Designing an antibody Fv against a DIP1984 family protein

The target is a DIP1984 family protein from unclassified Paenibacillus, possibly one domain of it.

Target sequence: MKFAEALVNRSDLTRKIAQLKQRLERVVKVQEGEEPPEQPEALLQELERAVNEQTILIRVINRSPMR

Starting antibody, heavy-chain then light-chain variable domain, each numbered sequentially: VH: EVQLVESGGGLVQPGGSLRLSCAASGFNVLFEMMHWVRQAPGKGLEWVAATYAILDSTTYADSVKGRFTISADTSKNTAYLQMNSLRAEDTAVYYCARFPLFPKRAYDYWGQGTLVTVSS VL: DIQMTQSPSSLSASVGDRVTITCRASQSIYSYLAWYQQKPGKAPKLLIYSASSLESGVPSRFSGSRSGTDFTLTISSLQPEDFATYYCQQSRGKPTFGQGTKVEIK

The predicted pose of the binder on its target:
């Protein structure tokens, strides 16, 4: 993976993680008699996967010379 | 295997401070709500504080607000409860517990507790 | 805050008896209610979540039900190991617990 591509992918993941956190905040709130608009388990799995991918990309960027 | 291990309890004078630790294993503290629940000797259970590290969110019982601070160090997979301005009524066994939002919204794992005694 | 009123405070029963413990919420909590068992010197143990869902590894003699703001834990045939204190807990808002029910074997 090129260094420039890794930087773009990290930026994309940062935005995705922010969006997933906002969705999670809405799910955390108690709602009167209504089901959440999306499945909380799938949301949590997707958030964990994205955070883990971000960690990997940060290590690649910090260890790799410019390519 | 999920495990929670509390430490840091002890005897302290009124007005003193203690920091409790909850070392977690078998899951990542970043992605789970972590709570502290206490039980005074011979009494029932009382919720104290909660943290949700992924959202950087904390909440507190009114009885401890402004005196206690819950936090998490995700690099150590550990939650903390900083207790300041301790009072005799804070004497209790303090449990840390995991609180999954889905599907349970309930405490599915508890530590064995650490005793805090606040006495002159 | 949401108050949980649990009854009775204590009860005595024989092995094999059907035992019923109730909790009433001060306002609607939907099905956001859990039941815990606690033995002396031990941490609480989750029995029931979401009012009626049985936690993995909990014997099927335990069951939970809801009618409006009234919630019930039932032990269909009391066993010697069920001697303990039981707590309900709501999770709609800041968690609050009932005061507990001590179940003693006659």
């Amino acid at each position: 993976m090129k260094f420039a591509e890794a930087l773009v992918n990290r930026s994309d993941l940062t935005r995705k993680i922010a969006q997933l956190k906002q969705r999670l905040e809405r799910v955390v709130k108690v709602q009167e008699g209504e089901e959440p608009p999306e499945q909380p388990e799938a949301l949590l799995q997707e958030l964990e996967r994205a955070v883990n991918e971000q960690t990997i990309l940060i290590r690649v960027i910090n260890r790799s010379p410019m390519r | 295997e999920v495990q929670l291990v509390e430490s840091g309890g002890g005897l302290v004078q009124p007005g003193g401070s203690l920091r409790l630790s909850c070392a977690a294993s078998g899951f990542n503290v970043l992605f789970e709500m972590m709570h502290w629940v206490r039980q005074a000797p011979g009494k029932g259970l009382e919720w104290v504080a909660a943290t949700y590290a992924i959202l950087d969110s904390t909440t507190y019982a009114d009885s401890v607000k402004g005196r206690f601070t819950i936090s998490a160090d995700t690099s150590k997979n550990t939650a903390y409860l900083q207790m300041n301005s301790l009072r005799a009524e804070d004497t209790a066994v303090y449990y840390c517990a995991r609180f999954p939002l889905f599907p349970k919204r309930a405490y599915d794992y508890w530590g064995q507790g650490t005793l805090v005694t606040v006495s002159s | 805050d949401i108050q949980m009123t649990q009854s009775p405070s204590s009860l005595s029963a024989s092995v094999g008896d059907r035992v019923t413990i109730t909790c009433r919420a001060s306002q609607s909590i939907y099905s956001y209610l859990a039941w815990y068992q606690q033995k002396p010197g031990k941490a609480p143990k989750l029995l029931i979540y979401s009012a009626s869902s049985l936690e993995s590894g909990v014997p099927s003699r335990f069951s939970g039900s809801r009618s409006g703001t009234d919630f019930t834990l039932t032990i269909s045939s009391l066993q010697p190991e069920d001697f303990a204190t039981y707590y309900c807990q709501q999770s709609r808002g800041k968690p609050t617990f009932g005061q507990g029910t001590k179940v003693e074997i006659k």

Every structure and every change in binding described here comes from a computational model; none of it has been observed in an experiment.

Could heavy-chain F31→K and I54→V, together with light-chain S91→M, weaken the interaction with the target?

Yes, the model expects them to weaken it greatly, so the starting design remains the parent sequence. In that parent, F31 in CDR-H1 rests on target E48 and V51, and I54 in CDR-H2 on target K21 and L47, while S91 in CDR-L3 has no lasting contact. The candidate gets no reliable modelled pose, so its new contacts are unknown. One plausible factor is that lysine gives up the nonpolar ring facing V51.

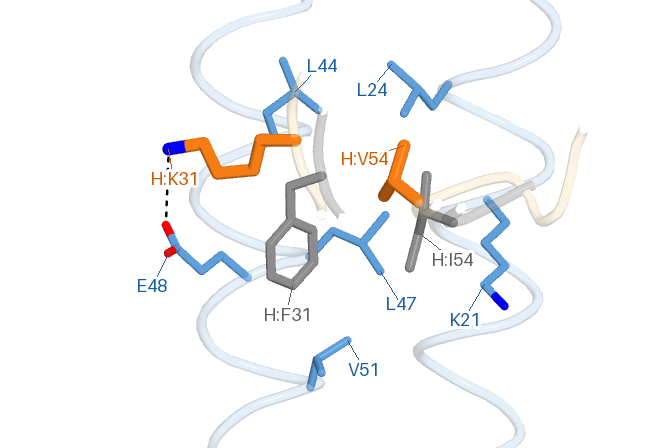
Heavy-chain I54→V and F31→K near target K21, L47, E48 and V51, with the old side chains gray, the new ones orange and the target's residues blue. Here and below, any dashes link polar atoms that lie close in one sampled model; the description keeps to bonds found in a majority of the models.

Is the variant with heavy-chain F31→M, L55→S and L101→P an improvement over the parent sequence for binding the target?

No, it is predicted to be a large step backward, and the parent sequence stays. F31 again starts on target E48 and V51. L55, in CDR-H2, lies against target K21, L24 and E25, and L101, in CDR-H3, only grazes L24 and V28. The model offers no dependable placement for the replacements. Serine is smaller and more polar than leucine, which may suit the L24 contact poorly, but the three mutations cannot be separated.

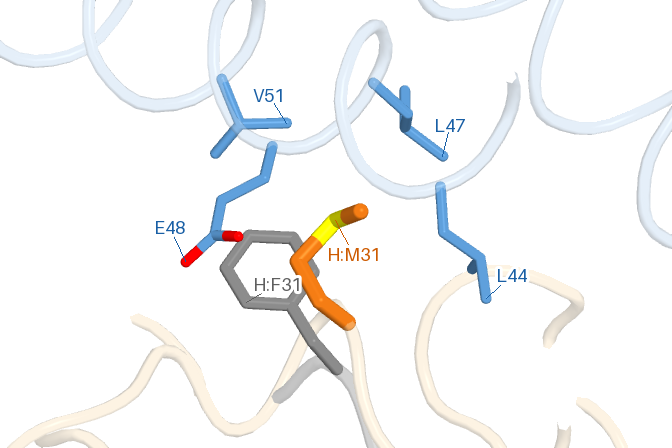
Heavy-chain F31→M, shown with target L44, L47, E48 and V51.

Would heavy-chain F31→L and F102→P, with light-chain Y30→Q, hurt how this binder sticks to the target?

No, likely no real effect is the prediction, and the parent sequence is kept. L31 touches target L44 and E48 instead of E48 and V51. In CDR-H3, F102 leaves target P40 and E41, and P102 meets V28. In CDR-L1, Y30 contacts Q31 and E32 and hydrogen-bonds to the backbone of E32 and G33; Q30 keeps only E32. Elsewhere, heavy-chain N28 hydrogen-bonds to E48, L30 reaches V51 and M33 reaches V28, while Y52 loses V28. These gains may offset the losses.

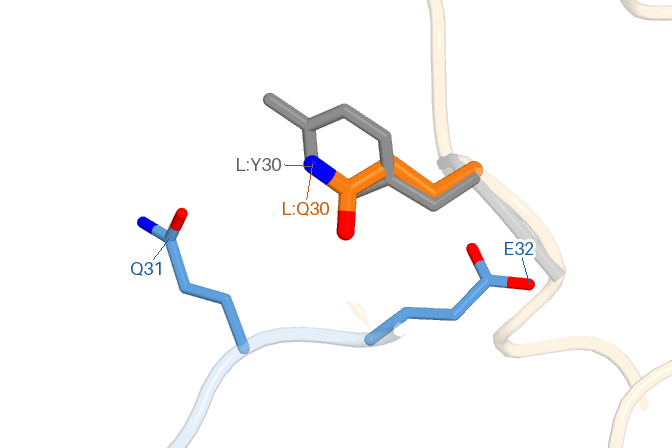
Light-chain Y30→Q beside target Q31 and E32, with the old binder laid onto the new pose.

Is complex formation with the target favoured or disfavoured by heavy-chain Y52→P and F102→L?

Strongly disfavoured, according to the model, so the parent sequence is unchanged. Y52, in CDR-H2, sits on target L24 and V28, and F102 covers P40 and E41. No trustworthy arrangement emerges for the candidate. Both mutations remove an aromatic ring, which may cost contact area, though their separate effects are unknown.

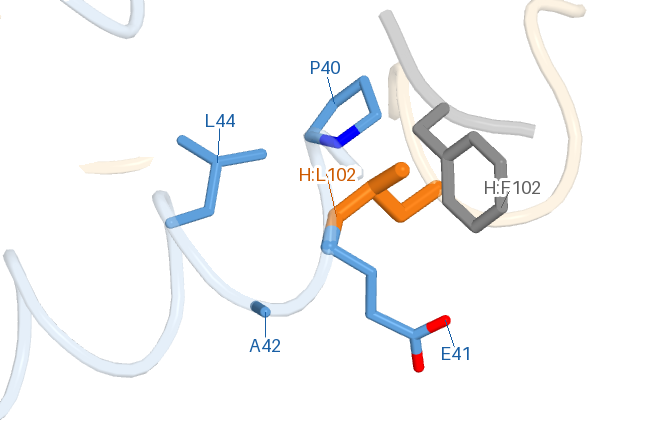
Heavy-chain F102→L, shown with target P40, E41, A42 and L44.

Could heavy-chain Y52→F and R105→H, with light-chain Y32→H, weaken the interaction with the target?

Unlikely; they are predicted to strengthen it, and this candidate becomes the parent sequence. F52 keeps Y52's contacts with target L24 and V28. In CDR-H3, R105 merely skims V28 and V30, whereas H105 rests on Q31. In CDR-L1, Y32 has no lasting contact, but H32 meets Q31 and hydrogen-bonds to the backbone of G33. Light-chain S31 now hydrogen-bonds to E34 through both backbone and side chain, and R92 rests on Q31. The added polar contacts may help; the credit is shared.

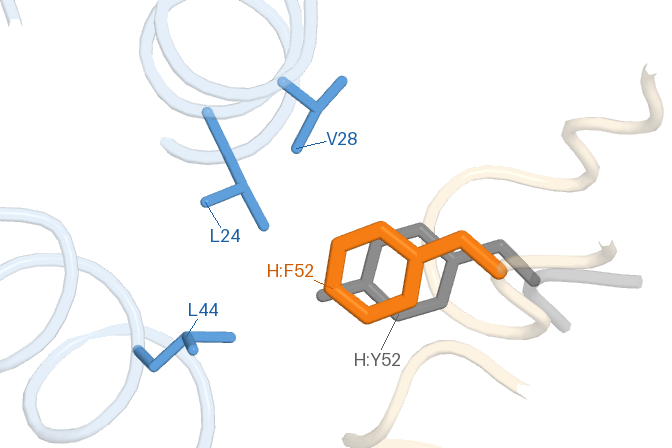
Heavy-chain Y52→F near target L24, V28 and L44.

Is the variant with heavy-chain L55→F and light-chain R92→S an improvement over the parent sequence for binding the target?

No, the model predicts a large step backward, and the parent sequence holds. L55 lies on target K21, L24 and E25. R92, in CDR-L3, touches V30 and Q31, shares a backbone-to-backbone hydrogen bond with Q31 and forms a salt bridge with E32. The candidate's own pose is too uncertain to read. Uncharged serine cannot keep that salt bridge, a likely part of the loss, though L55→F may contribute.

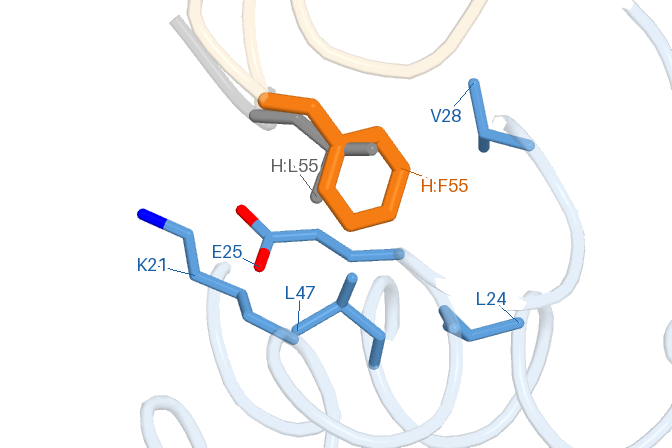
Heavy-chain L55→F, shown with target K21, L24, E25, V28 and L47.

Would heavy-chain F102→Y and H105→L hurt how this binder sticks to the target?

No, they should help, by the model's estimate, and the candidate becomes the parent sequence. F102 rests on target P40, E41 and L44; Y102 instead meets E35, P36 and P40. L105 keeps H105's contact with Q31. Heavy-chain F52 gains L44 and light-chain H32 gains E34, while R92 no longer rests on Q31. Tyrosine pairs a ring with a polar hydroxyl, which may suit this mix of prolines and acid, but the two mutations are not tested apart.

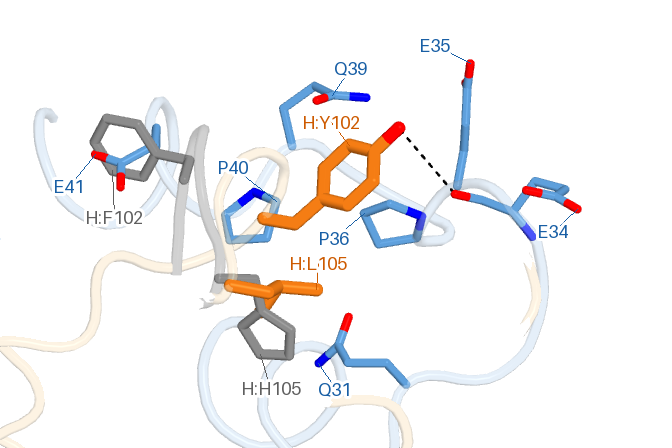
Heavy-chain F102→Y and H105→L among target Q31, E35, P36, P40 and E41.

Is complex formation with the target favoured or disfavoured by heavy-chain L101→F?

Disfavoured, the model predicts, so the parent sequence stands. L101 now lies on target V28, P40 and L44; F101 keeps the first two and loses L44. Nearby, heavy-chain Y102 lets go of E35, and light-chain H32 lets go of E34. The bulkier ring may fit less well here.

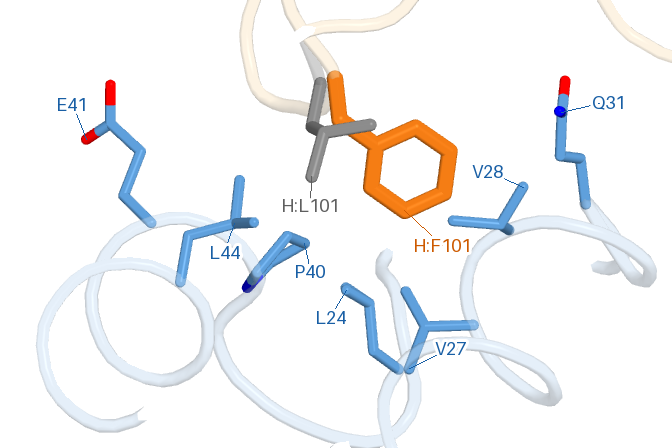
Heavy-chain L101→F, shown with target L24, V28, P40 and L44.

Could heavy-chain I54→V, with light-chain I29→V and H32→Y, weaken the interaction with the target?

Yes, they are predicted to weaken it greatly, and the parent sequence is retained. I54 rests on target K21 and L47. H32 contacts Q31 and E34 and hydrogen-bonds to the backbone of G33, while I29, also in CDR-L1, has no steady contact. The model does not settle on a believable pose, so the reason stays open. Valine's smaller side chain at 54 is one possible factor among three mutations.

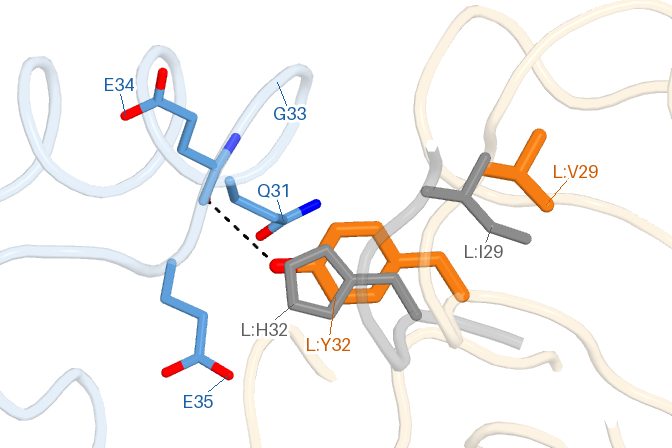
Light-chain H32→Y and I29→V near target Q31, G33, E34 and E35.

Is the variant with heavy-chain L101→M and light-chain Y30→K and S91→R an improvement over the parent sequence for binding the target?

No, it is a large predicted step backward, and the parent sequence remains. M101 keeps target V28, P40 and L44 and adds L24. Y30, by contrast, touches E32, G33 and E34, with hydrogen bonds to E32 and the backbone of G33; K30 only brushes G33 and E34. Position 91 grazes Q31 before and after. R92 gains a contact with E32, but heavy-chain F52 loses L44 and light-chain S31 loses its hydrogen bonds to E34. Lysine's positive charge near these acids apparently does not make up for the lost tyrosine contacts.

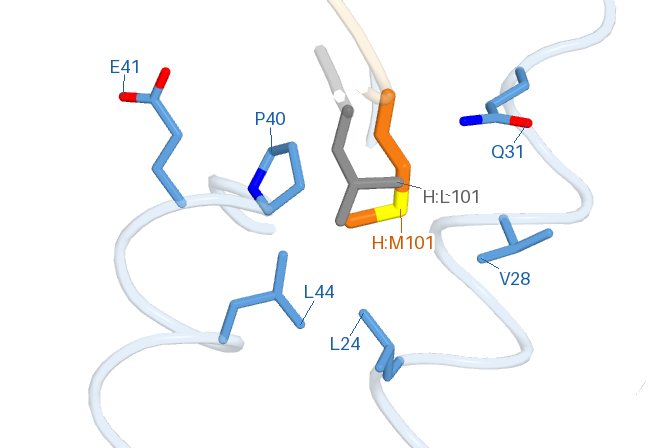
Heavy-chain L101→M, shown with target L24, V28, P40 and L44.

Would light-chain Y30→D and R92→T hurt how this binder sticks to the target?

Yes, they are predicted to hurt badly, so the parent sequence is kept. Y30's contacts with target E32, G33 and E34 disappear, as do R92's salt bridge with E32 and its backbone hydrogen bond with Q31. Neither replacement makes a steady contact. Heavy-chain Y102 swaps E35 and P36 for E41, and L105 loses Q31. Aspartate's negative charge is probably unwelcome beside E32 and E34, though R92→T may matter as much.

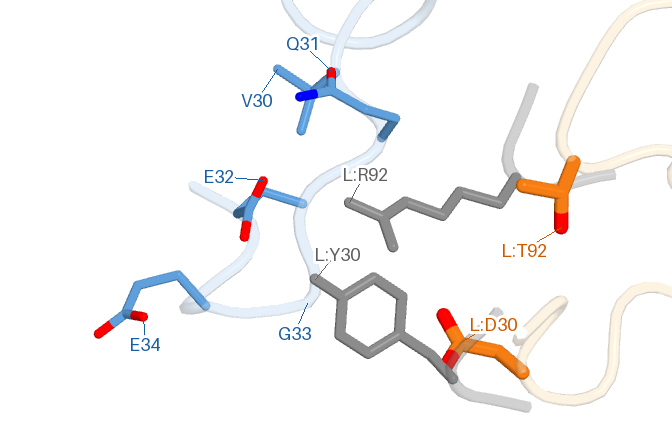
Light-chain Y30→D and R92→T, shown with target V30, Q31, E32, G33 and E34.

Is complex formation with the target favoured or disfavoured by heavy-chain F31→Y?

Disfavoured, in the model's view, and the parent sequence stays in place. F31 now touches target L44, E48 and V51; Y31 retains L44 and E48 but loses V51. The added hydroxyl may be a poor match for nonpolar V51.

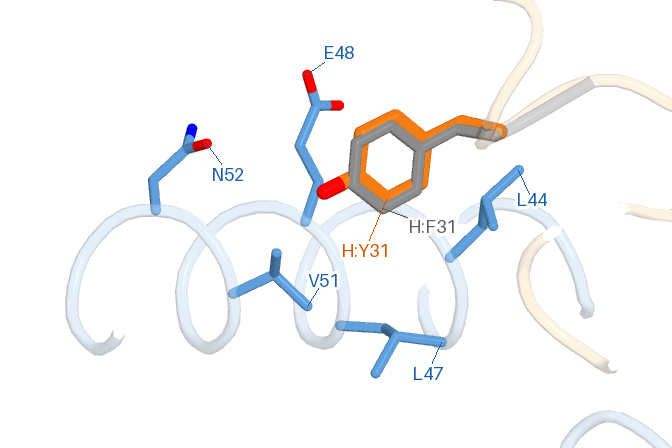
Heavy-chain F31→Y near target L44, E48 and V51.

Could heavy-chain P100→A weaken the interaction with the target?

Unlikely; it is predicted to strengthen it, and this candidate becomes the parent sequence. Position 100, in CDR-H3, has no steady target contact with either residue. The contacts therefore do not explain the gain, although the mutation is tested alone.

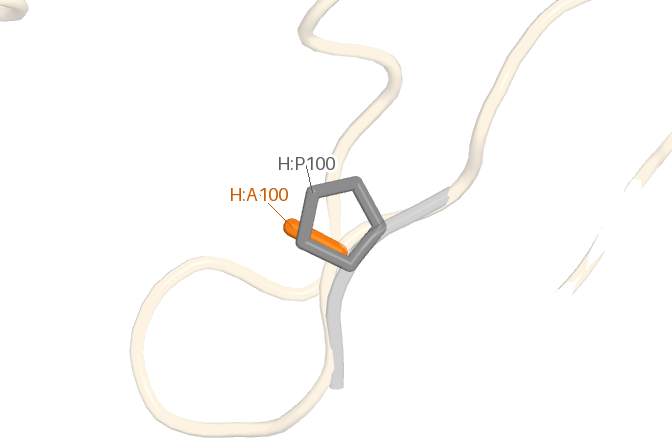
Heavy-chain P100→A, with no target residue close enough to be drawn.

Is the heavy-chain M33→Q variant an improvement over the parent sequence for binding the target?

No, it is predicted to be on par, and the parent sequence is kept. Neither M33 nor Q33, in CDR-H1, has a steady contact with the target, which fits the small effect.

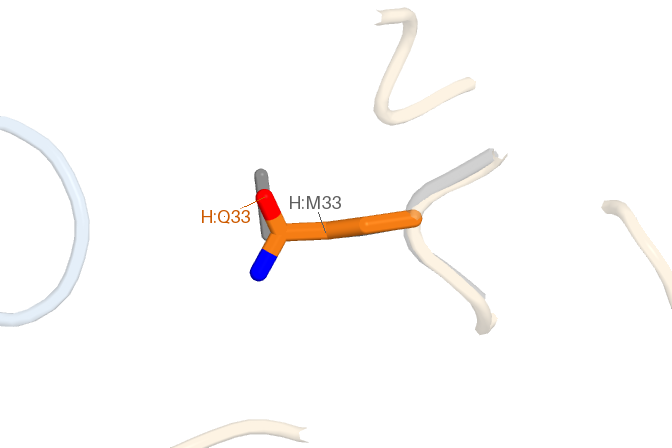
Heavy-chain M33→Q, with no target residue close enough to be drawn.

Would heavy-chain F31→Q and light-chain R92→V hurt how this binder sticks to the target?

Yes, the prediction is severe harm, so the parent sequence stands. Q31 keeps target L44 and E48 but loses V51. V92 only skims Q31, without R92's backbone hydrogen bond there or its salt bridge to E32. Heavy-chain I54 trades K21 for L44, and L101 loses L44. Losing a positive charge beside E32 probably contributes, but the pair cannot be untangled.

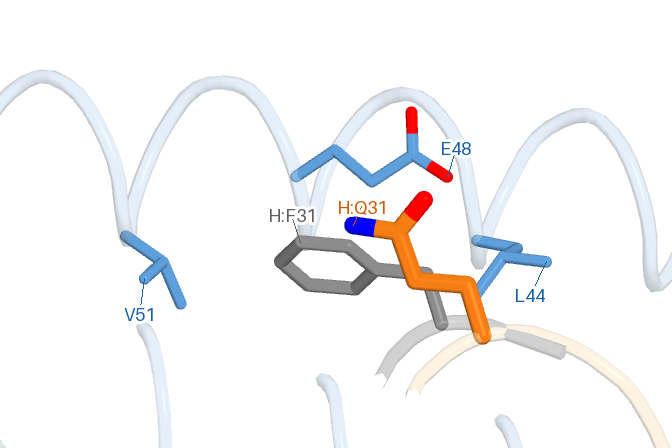
Heavy-chain F31→Q, shown with target L44, E48 and V51.

Is complex formation with the target favoured or disfavoured by heavy-chain Y102→N and light-chain Y30→R?

Strongly disfavoured, by prediction, and the parent sequence is unchanged. N102 holds on to target P40 but loses E35 and P36. R30 keeps a hydrogen bond to the backbone of G33 but loses the contacts with E32 and E34. Heavy-chain F31 gains L47, and light-chain R92 gains contact with G33 and a hydrogen bond to its backbone. Against that, L101 loses L44 and S31 loses its hydrogen bonds to E34. Both mutations remove an aromatic ring, which may explain part of the decline.

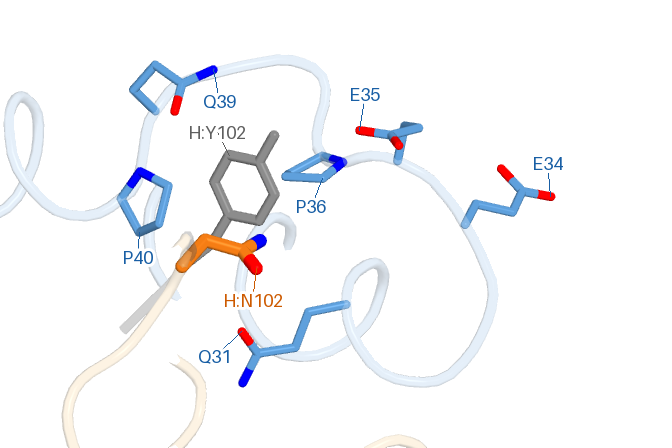
Heavy-chain Y102→N, shown with target E35, P36, Q39 and P40.

Which design comes out best overall? It is the one carrying heavy-chain Y52→F, P100→A, F102→Y and R105→L, with light-chain Y32→H. It is predicted to bind far better than the starting antibody, and its modelled interface earns moderate confidence.

Best design, heavy-chain then light-chain: VH: EVQLVESGGGLVQPGGSLRLSCAASGFNVLFEMMHWVRQAPGKGLEWVAATFAILDSTTYADSVKGRFTISADTSKNTAYLQMNSLRAEDTAVYYCARFALYPKLAYDYWGQGTLVTVSS VL: DIQMTQSPSSLSASVGDRVTITCRASQSIYSHLAWYQQKPGKAPKLLIYSASSLESGVPSRFSGSRSGTDFTLTISSLQPEDFATYYCQQSRGKPTFGQGTKVEIK

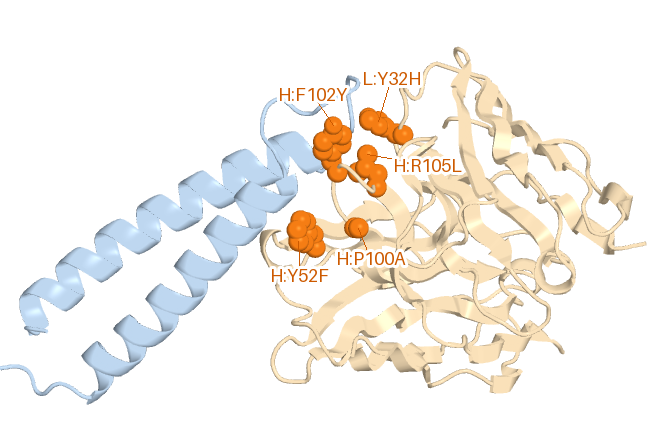
The whole final complex, with the target pale blue, the binder pale orange and the side chains that differ from the start as orange spheres.

What, then, does this target want from a binder? The predictions favor a nonpolar heavy-chain surface against its helices. F31 serves L44, E48 and V51: tyrosine alone is worse there, while leucine is tolerated in one combination. L101 suits V28, P40 and L44 better than phenylalanine does. F52, I54 and L55 cover K21, L24, V28, L44 and L47, and are best left alone, though their replacements failed only in company. At 102, tyrosine appears to suit E35, P36 and P40.

The acidic loop, E32 to E35, seems to want polar or positively charged light-chain partners. R92 pairs with E32, and every candidate that loses this arginine fares far worse, always alongside another mutation. S31 and H32 add hydrogen bonds, and framework R66 forms a salt bridge with E34. Charge alone is not enough: at light-chain 30, tyrosine looks preferable to lysine and arginine as well as aspartate, though glutamine once passed without loss in a combination. The predictions advise against negative charge facing this loop and against giving up the aromatic rings at heavy-chain 31 and 102 or light-chain 30 without compensation elsewhere. Positions without contacts can still matter, as P100→A shows.